# Substitutions in a minibinder against a DinB-like domain-containing protein

The starting design is a helical minibinder of 66 residues. It sits against its target, a DinB-like domain-containing protein, mainly through its second and third helices and the loop between them. All structures and binding effects described here are computed predictions, not experimental measurements.

Target sequence: MDSIAFITDCLAQVHLRLMATCDDLSSEQLVWRPAPTANNIGFILWHLVRNEDARVTNTGKLDADLWATGSWHEKFGQPATAPDPGDRMGLRGLAIPSLDVLVGYAEAVHQRTLGYLADLTPDSLDKLPDPARPEYDVSGSLRHLITHKNNHHGQIDYLRGLQDEFWDLPRGTGVVLA

Starting design: MSMYSDENFDFLLRELKEAVENGDYEDALFYLESIDIYFGIDPEDLAAMFDDFDDWFFDFLRRYRR

Computed backbone of the complex, before any changes:
């Protein structure tokens, strides 16, 4: 298994677990939080998918993210761009859409990530997205994509477990065979 | 066009650095999250990209786990 196949398998496994953990979540579960300062599942899911979208766009030097080209900001009921830093509602004041919209965006972004990875070779991993930053290469960015998504999946899984008695992932979830 | 020369990225990065230097935790968190969400760059990416910050800046970034 080469390095691209390994990265692809890692991301496919995380995606399968993420989708299984989010399956059948209600609107109430999406916005529930255990404390006033805690994140809810809807925010975490939006956050992690937005990061993947922007990361792949920037690392791969693509023209635009799916947030813009797929008009996902409209489906979310959000602005296309970041809120003003002076806005006291901040990022957590932004609208959280239905589960179907969240999962639809997550799936579209995942498929674009797979398309990007399919065009890479192991030699691609040493390329620099920005020549001025020689310690930041494609391999480091993709490693952070894996760890970022997996960390946020763990947060979502935990939050679901606080709400659903006896919650556990279905047996064999996240096993992807080439 | 490199997003790393983007005026919005440069703005958020300057504001993050200033907020961390001043100990403005709430503002620093907002700028970290904005960079993460809109540019796909998490605190570990920032640590790899920039090599000239003092230890408290990196200690602050390590505390950011959200």
């Amino acid at each position: 298994m080469d390095s691209i196949a390994f990265i692809t398998d890692c991301l496919a496994q995380v995606h399968l677990r993420l989708m299984a953990t989010c399956d059948d979540l209600s609107s109430e579960q999406l916005v529930w939080r255990p404390a006033p300062t805690a994140n809810n599942i809807g925010f975490i899911l939006w956050h992690l998918v937005r990061n993947e979208d922007a990361r792949v766009t920037n690392t791969g030097k693509l023209d635009a993210d799916l947030w813009a080209t797929g008009s996902w900001h409209e489906k979310f009921g959000q602005p296309a761009t970041a809120p003003d830093p002076g806005d006291r509602m901040g990022l957590r004041g932004l609208a959280i859409p239905s589960l179907d919209v969240l999962v639809g965006y997550a799936e579209a972004v995942h498929q674009r990530t797979l398309g990007y990875l399919a065009d890479l070779t192991p030699d691609s991993l040493d390329k620099l997205p920005d020549p001025a930053r020689p310690e930041y290469d494609v391999s480091g960015s993709l490693r952070h994509l894996i760890t970022h998504k997996n960390n946020h999946h763990g947060q979502i899984d935990y939050l679901r477990g606080l709400q659903d008695e006896f919650w556990d992932l279905p047996r064999g979830t996240g096993v992807v065979l080439a | 066009m490199s997003m790393y020369s983007d005026e919005n990225f440069d703005f958020l990065l300057r504001e993050l650095k200033e907020a961390v230097e001043n100990g403005d935790y709430e503002d620093a968190l907002f700028y970290l999250e904005s960079i993460d969400i809109y540019f796909g760059i998490d605190p570990e990416d920032l640590a790899a990209m920039f090599d000239d910050f003092d230890d408290w800046f990196f200690d602050f970034l390590r505390r950011y786990r959200r």

On the binder's second helix, Asp36 hydrogen-bonds to target His47, Asn51 and His148, while binder Ile37 and Tyr38 lie against target Arg50 and its neighbours. Binder Asp42, in the loop, and Asp45, on the third helix, form salt bridges with target Arg55. The binder's N-terminal loop and first helix reach the target loops around Pro129 and Pro85, respectively. This design is the first running best.

1. What happens on changing binder tyrosine 4 to phenylalanine, glutamate 44 to lysine, aspartate 45 to proline and tyrosine 64 to histidine? Predicted binding is much weaker, and the starting design stays. The candidate has no reliable placement, so only the old contacts offer clues. Proline cannot replace Asp45's bonds to target Arg55 and His144, and lysine brings positive charge toward an already basic patch.

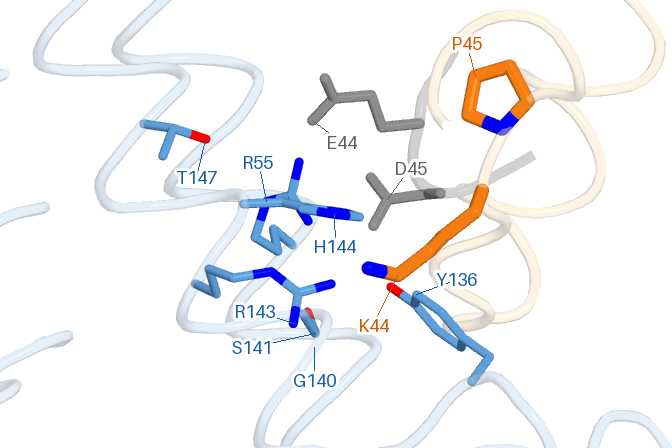
Aspartate 45 to proline and glutamate 44 to lysine, overlaid on the earlier pose near target Arg55 and His144, with old side chains gray, new ones orange and target residues blue. The close-ups each come from a single predicted structure, whose polar contacts are dashed; the text counts only contacts that most of the models share.

2. How does the design fare with tyrosine 4 to lysine, aspartate 27 to asparagine, aspartate 45 to tryptophan and tyrosine 64 to serine? Binding is predicted to be much weaker, and the candidate is dropped. Its pose is uncertain, but bulky, neutral tryptophan cannot form the salt bridge to target Arg55. Lysine also removes the ring that rested on target Pro129 and Asp130.

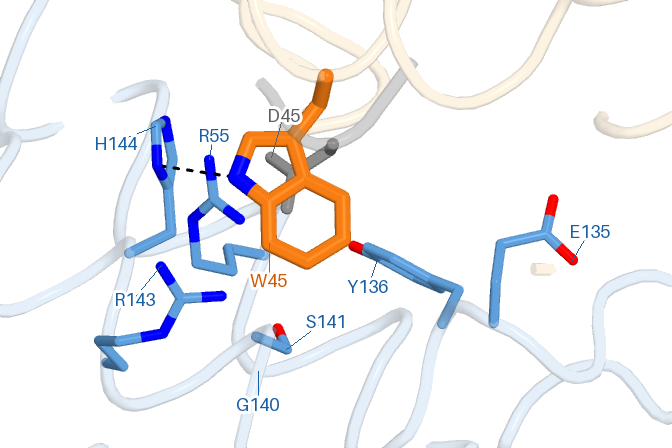
Aspartate 45 to tryptophan, with target Arg55, Tyr136 and His144.

3. What follows from methionine 3 to glutamine, serine 34 to glutamine, tyrosine 38 to phenylalanine and tyrosine 64 to arginine? Much weaker predicted binding leaves the running best unchanged. Binder Met3 had rested on target Asn58, and binder Tyr38 on target Arg50, Thr81 and Ala82. Without a dependable new pose, these contacts do not explain so large a loss.

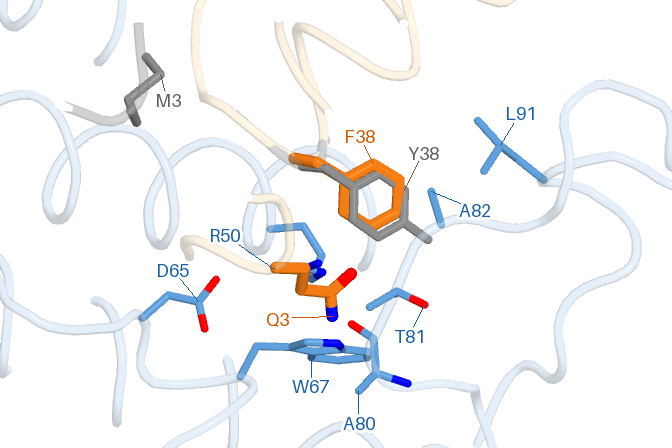
Tyrosine 38 to phenylalanine and methionine 3 to glutamine, overlaid on the earlier pose with target Arg50, Thr81 and Ala82.

4. What is the effect of methionine 3 to alanine, tyrosine 4 to phenylalanine and leucine 12 to tyrosine? Predicted binding is stronger, and all three substitutions enter the running best. In the binder's N-terminal loop, Ala3 makes a backbone hydrogen bond to target Asn58, while Phe4 extends its ring's contacts to target Arg133 and Tyr136. On the first helix, where leucine had no lasting contact, Tyr12 lies against target Pro83 and Pro85 and hydrogen-bonds to the Pro83 backbone. Aromatic rings pair well with proline, so this plausibly helps, although no substitution is tested alone.

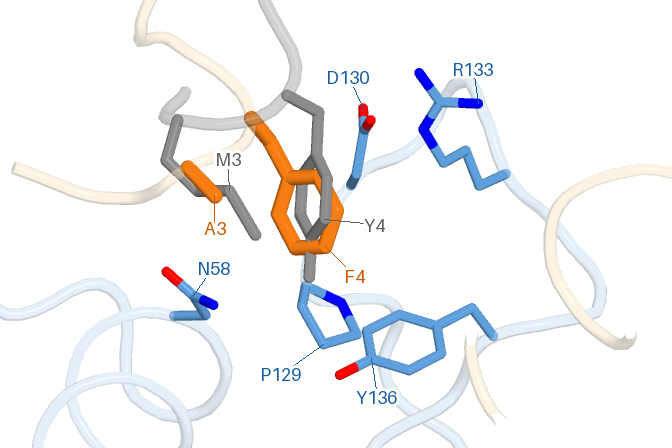
Tyrosine 4 to phenylalanine and methionine 3 to alanine, with target Asn58, Pro129, Arg133 and Tyr136.

5. What comes of phenylalanine 30 to isoleucine, isoleucine 41 to valine, glutamate 44 to isoleucine and aspartate 45 to proline? Predicted binding is far weaker, so candidate 4 remains the running best. No trustworthy pose emerges. The third helix loses the acidic side chains that met target His144, along with Asp45's bridge to target Arg55, and proline may also distort the local backbone.

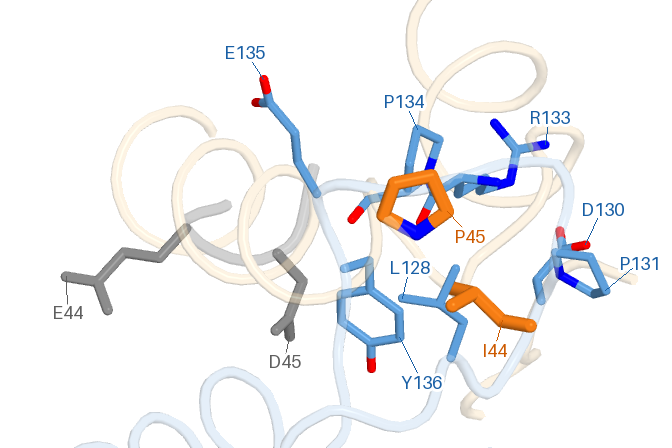
Aspartate 45 to proline and glutamate 44 to isoleucine, overlaid on the earlier pose with target Arg133, Glu135 and Tyr136.

6. How do phenylalanine 30 to valine, aspartate 42 to histidine and aspartate 45 to serine affect the design? They make predicted binding much weaker and are discarded. Binder Asp42 and Asp45 had both paired with target Arg55. The new arrangement is unresolved, but neither replacement is negatively charged, which suggests that polarity alone may not be enough here.

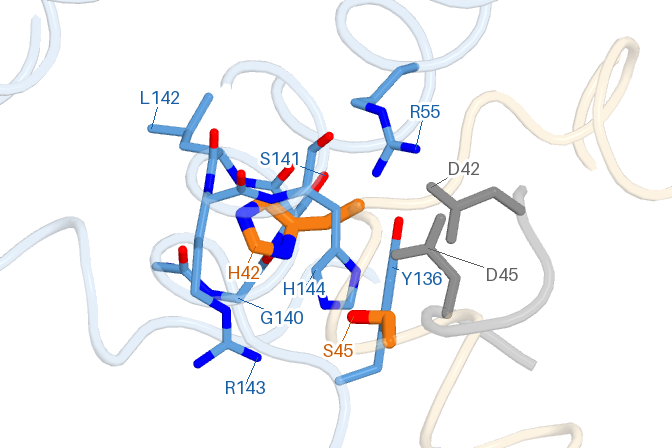
Aspartate 42 to histidine and aspartate 45 to serine, overlaid on the earlier pose near target Arg55 and His144.

7. What results from phenylalanine 4 to isoleucine, aspartate 36 to lysine and aspartate 42 to histidine? The prediction is much weaker binding, and the running best holds. This candidate cannot be placed reliably. Binder Asp36 had hydrogen-bonded to target His47, Asn51 and His148, a network that a long, positive lysine probably cannot reproduce. Losing the binder's Phe4 ring and Asp42 charge may add to the cost.

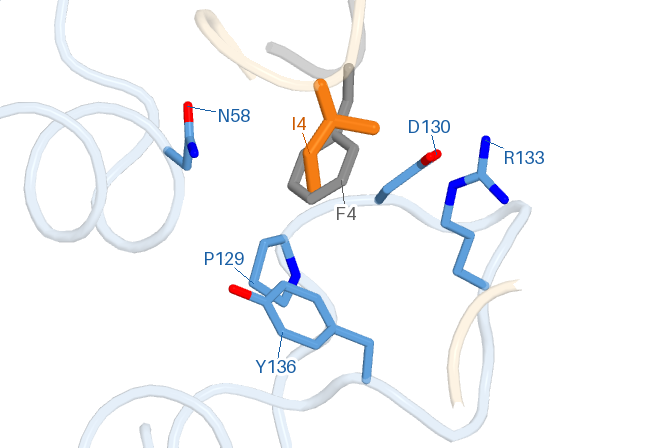
Phenylalanine 4 to isoleucine, overlaid on the earlier pose near target Pro129, Asp130 and Tyr136.

8. Where do asparagine 8 to glutamate, phenylalanine 11 to glutamate, phenylalanine 30 to tryptophan and arginine 65 to isoleucine lead? Predicted binding is weaker, and none is kept. On the first helix, Glu8 loses asparagine's hydrogen bonds to the backbone of target Ala82 and Pro83, and binder Glu11 puts negative charge near target Asp84. These costs seem to outweigh a new hydrogen bond from binder Trp30 to the backbone of target Met89.

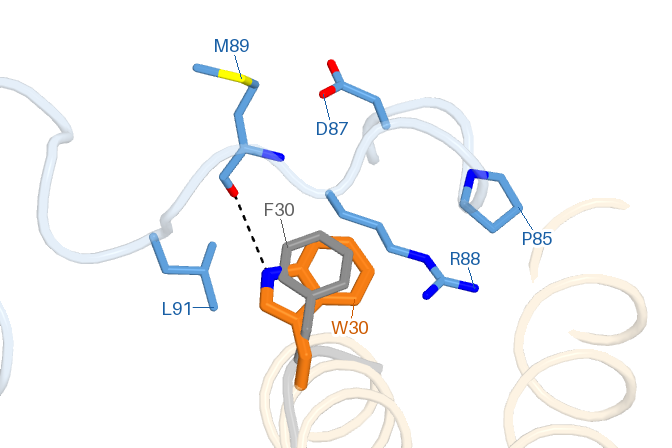
Phenylalanine 30 to tryptophan, with target Arg88 and Met89.

9. What happens with methionine 1 to glutamine, phenylalanine 4 to tyrosine, tyrosine 12 to phenylalanine and aspartate 27 to arginine? Modelled binding is much weaker, and the candidate is set aside. Binder position 1 loses its backbone bond to target Asp63, and the ring at position 4 leaves the target's Pro129 loop for Asn58. Lacking a hydroxyl, binder Phe12 no longer bonds to target Pro83. At position 27, a salt bridge to target Arg88 becomes a meeting of positive charges. Each could contribute.

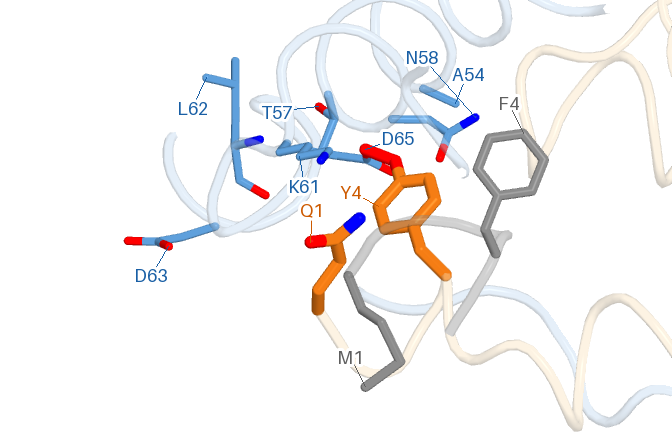
Phenylalanine 4 to tyrosine and methionine 1 to glutamine near target Asn58 and Asp63, with the old binder overlaid on the new pose.

10. How does a candidate with phenylalanine 4 to tyrosine, asparagine 8 to lysine, tyrosine 12 to leucine and alanine 48 to isoleucine compare? Its predicted binding is weaker, so candidate 4 stays. Binder Lys8 gains a salt bridge to target Asp84, and binder Ile48 settles against target Glu135 and Tyr136. The losses apparently matter more: binder Leu12 gives up target Pro83 and Pro85, binder Tyr4 loses target Arg133 and Tyr136, and the N-terminal backbone bonds disappear.

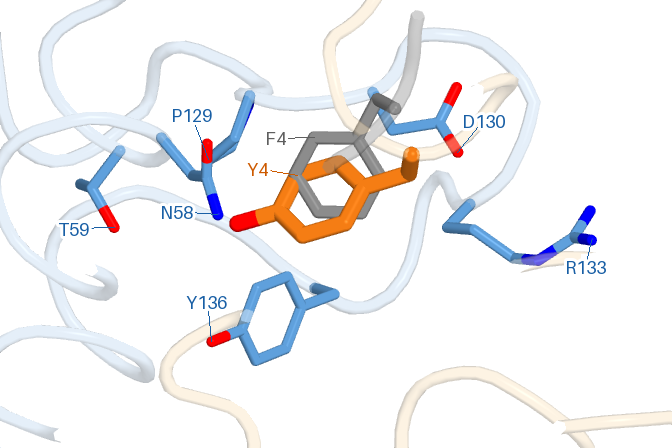
Phenylalanine 4 to tyrosine, with target Pro129, Asp130, Arg133 and Tyr136.

11. What do glutamate 15 to leucine, isoleucine 41 to leucine, alanine 48 to isoleucine and phenylalanine 50 to tyrosine do? They give stronger predicted binding and a new running best. Leu15, on the first helix, now meets target Pro85. Ile48, on the third, lies against target Glu135 and Tyr136, which alanine only grazed. In the following loop, Tyr50 keeps the ring contact with target Arg133 and adds a hydrogen bond, while binder Leu41 makes only glancing contact. Broader coverage of the target's loops probably underlies the gain.

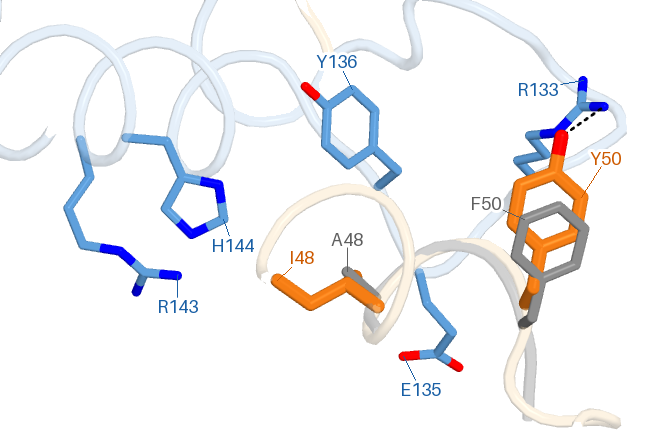
Alanine 48 to isoleucine and phenylalanine 50 to tyrosine, with target Arg133, Glu135 and Tyr136.

12. What follows from serine 2 to glutamine, aspartate 45 to methionine and methionine 49 to tryptophan? Binding is computed to be far weaker, leaving candidate 11 in place. Binder Met45 still touches target Tyr136 and His144, but its hydrogen bonds to them and the bridge to target Arg55 are gone. Binder Trp49 keeps methionine's partners, and Ser2 had little contact to lose. This suggests that filling the space at position 45 cannot replace its carboxylate.

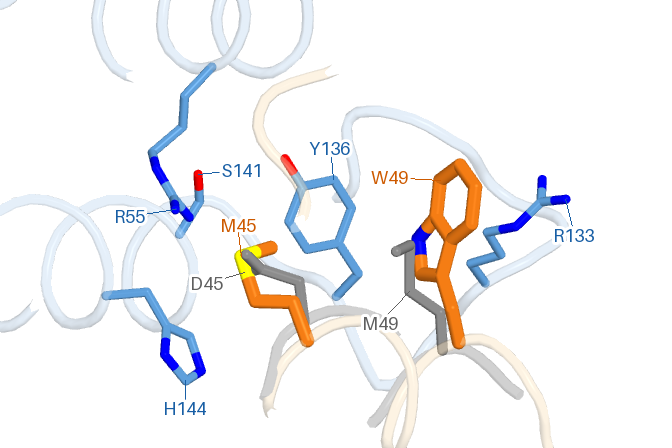
Aspartate 45 to methionine and methionine 49 to tryptophan, with target Arg55, Arg133, Tyr136 and His144.

13. How does the design respond to serine 34 to valine, aspartate 51 to proline, phenylalanine 53 to glutamate and arginine 65 to isoleucine? Predicted binding becomes stronger, and all four substitutions are carried forward. On the second helix, serine only brushed target Leu91, whereas Val34 sets a nonpolar surface against target Pro83. Elsewhere, binder Tyr38 gains contact with target Arg50 and Thr81, and binder Glu44 forms a salt bridge with target Arg143, though binder Asn8 and Ile37 lose some contacts. The three loop substitutions make little or no contact but could act indirectly.

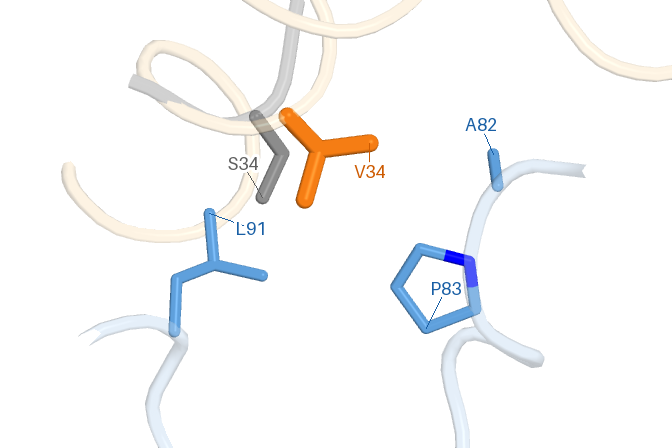
Serine 34 to valine, with target Ala82, Pro83 and Leu91.

14. What is the outcome of aspartate 36 to asparagine, aspartate 42 to asparagine and aspartate 45 to tyrosine? Much weaker predicted binding keeps candidate 13 as the running best. The aspartates had engaged a target patch that includes His47, Arg55, His144 and His148. No clear pose remains, and since all the replacements can hydrogen-bond, lost charge is a plausible cause, as is tyrosine's bulk.

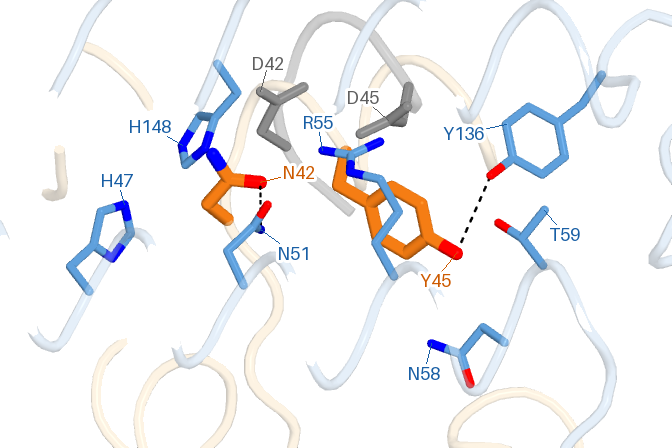
Aspartate 45 to tyrosine and aspartate 42 to asparagine, with target Arg55, Tyr136 and His148.

15. What comes of valine 34 to tyrosine, glutamate 44 to methionine, aspartate 45 to proline and methionine 49 to leucine? Predicted binding is far weaker, and nothing is retained. The placement is uncertain, but the third helix can no longer form its salt bridges to target Arg143 and Arg55. Tyrosine may also be too large for valine's place beside target Pro83.

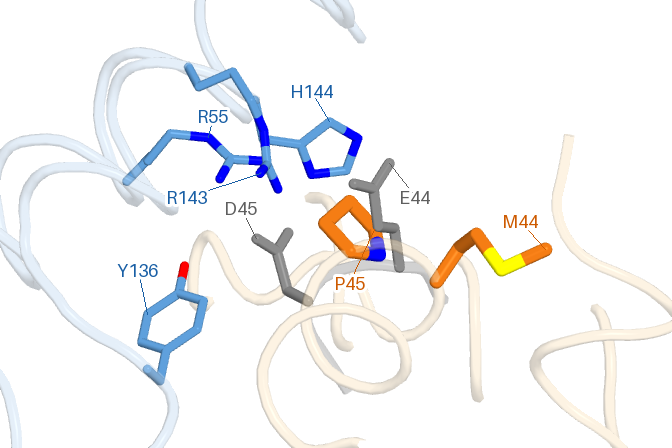
Aspartate 45 to proline and glutamate 44 to methionine, overlaid on the earlier pose near target Arg55, Arg143 and His144.

16. How do aspartate 36 to asparagine, tyrosine 38 to isoleucine, tyrosine 50 to tryptophan and proline 51 to isoleucine fare? Binding is predicted to be much weaker, so the running best stands. There is no settled pose to inspect. Neutral asparagine may suit target His47 and His148 less well, and isoleucine probably cannot cover the broad surface that binder Tyr38 met, including target Trp46, Arg50 and Pro83.

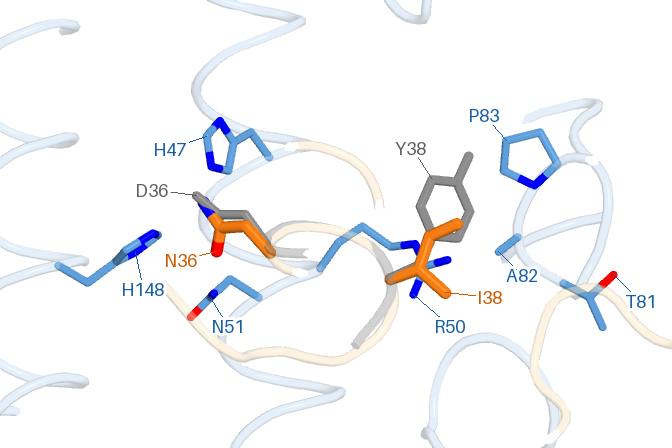
Tyrosine 38 to isoleucine and aspartate 36 to asparagine, overlaid on the earlier pose near target His47, Arg50 and Asn51.

17. What results from phenylalanine 4 to tyrosine, aspartate 27 to asparagine, isoleucine 37 to serine and aspartate 45 to proline? The candidate has much weaker predicted binding and is dropped. Its position on the target is unresolved. It lacks the charges that paired with target Arg88 and Arg55, and small, polar serine is probably a poor stand-in for isoleucine against target Trp46, His47 and Arg50.

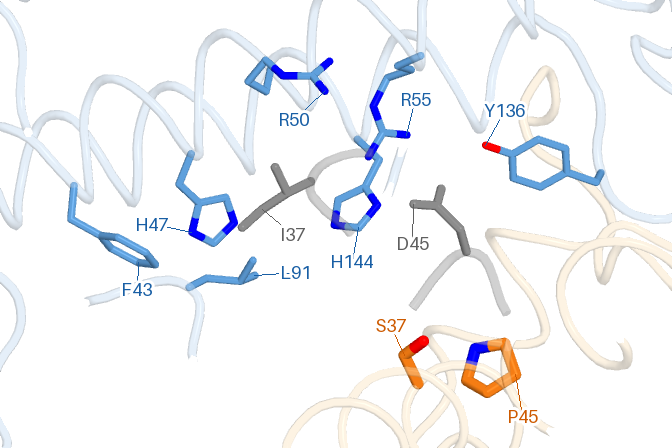
Isoleucine 37 to serine and aspartate 45 to proline, overlaid on the earlier pose near target His47, Arg50 and Arg55.

The best design overall is candidate 13, which also carries the substitutions of candidates 4 and 11. Its predicted binding is much stronger than the starting design's, and its interface is modelled with confidence.

Final design: MSAFSDENFDFYLRLLKEAVENGDYEDALFYLEVIDIYFGLDPEDLAIMYPDEDDWFFDFLRRYIR

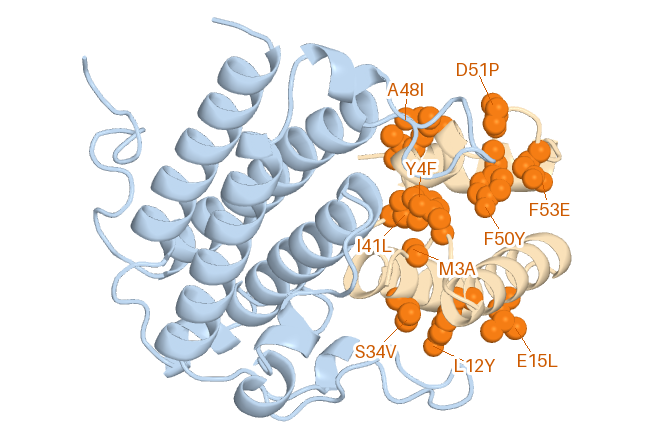
The whole final complex, with the target pale blue, the binder pale orange and side chains that differ from the start as orange spheres.

The predictions favor an acidic centre facing the target's histidines and arginines. Binder Asp36 bonds to target His47, Asn51 and His148, while binder Asp42, Glu44 and Asp45 together engage target Arg55, Arg143 and His144. Every candidate that replaces one of these has much weaker predicted binding, though always alongside other substitutions. Next to them, the favored designs keep nonpolar Ile37 and aromatic Tyr38 by target Trp46 and Arg50.

Around that centre, the predictions favor nonpolar and aromatic side chains on the target's loops. Binder Phe11, Tyr12, Leu15 and a compact Val34 cover target Pro83 and Pro85, while binder Phe4, Ile48, Met49 and Tyr50 cover the target stretch from Pro129 to Tyr136. The tyrosines at positions 12 and 50 supply hydrogen bonds as well as rings. The predictions argue against neutralizing or reversing the central charges, and against placing like charges beside target Asp84 or Arg88.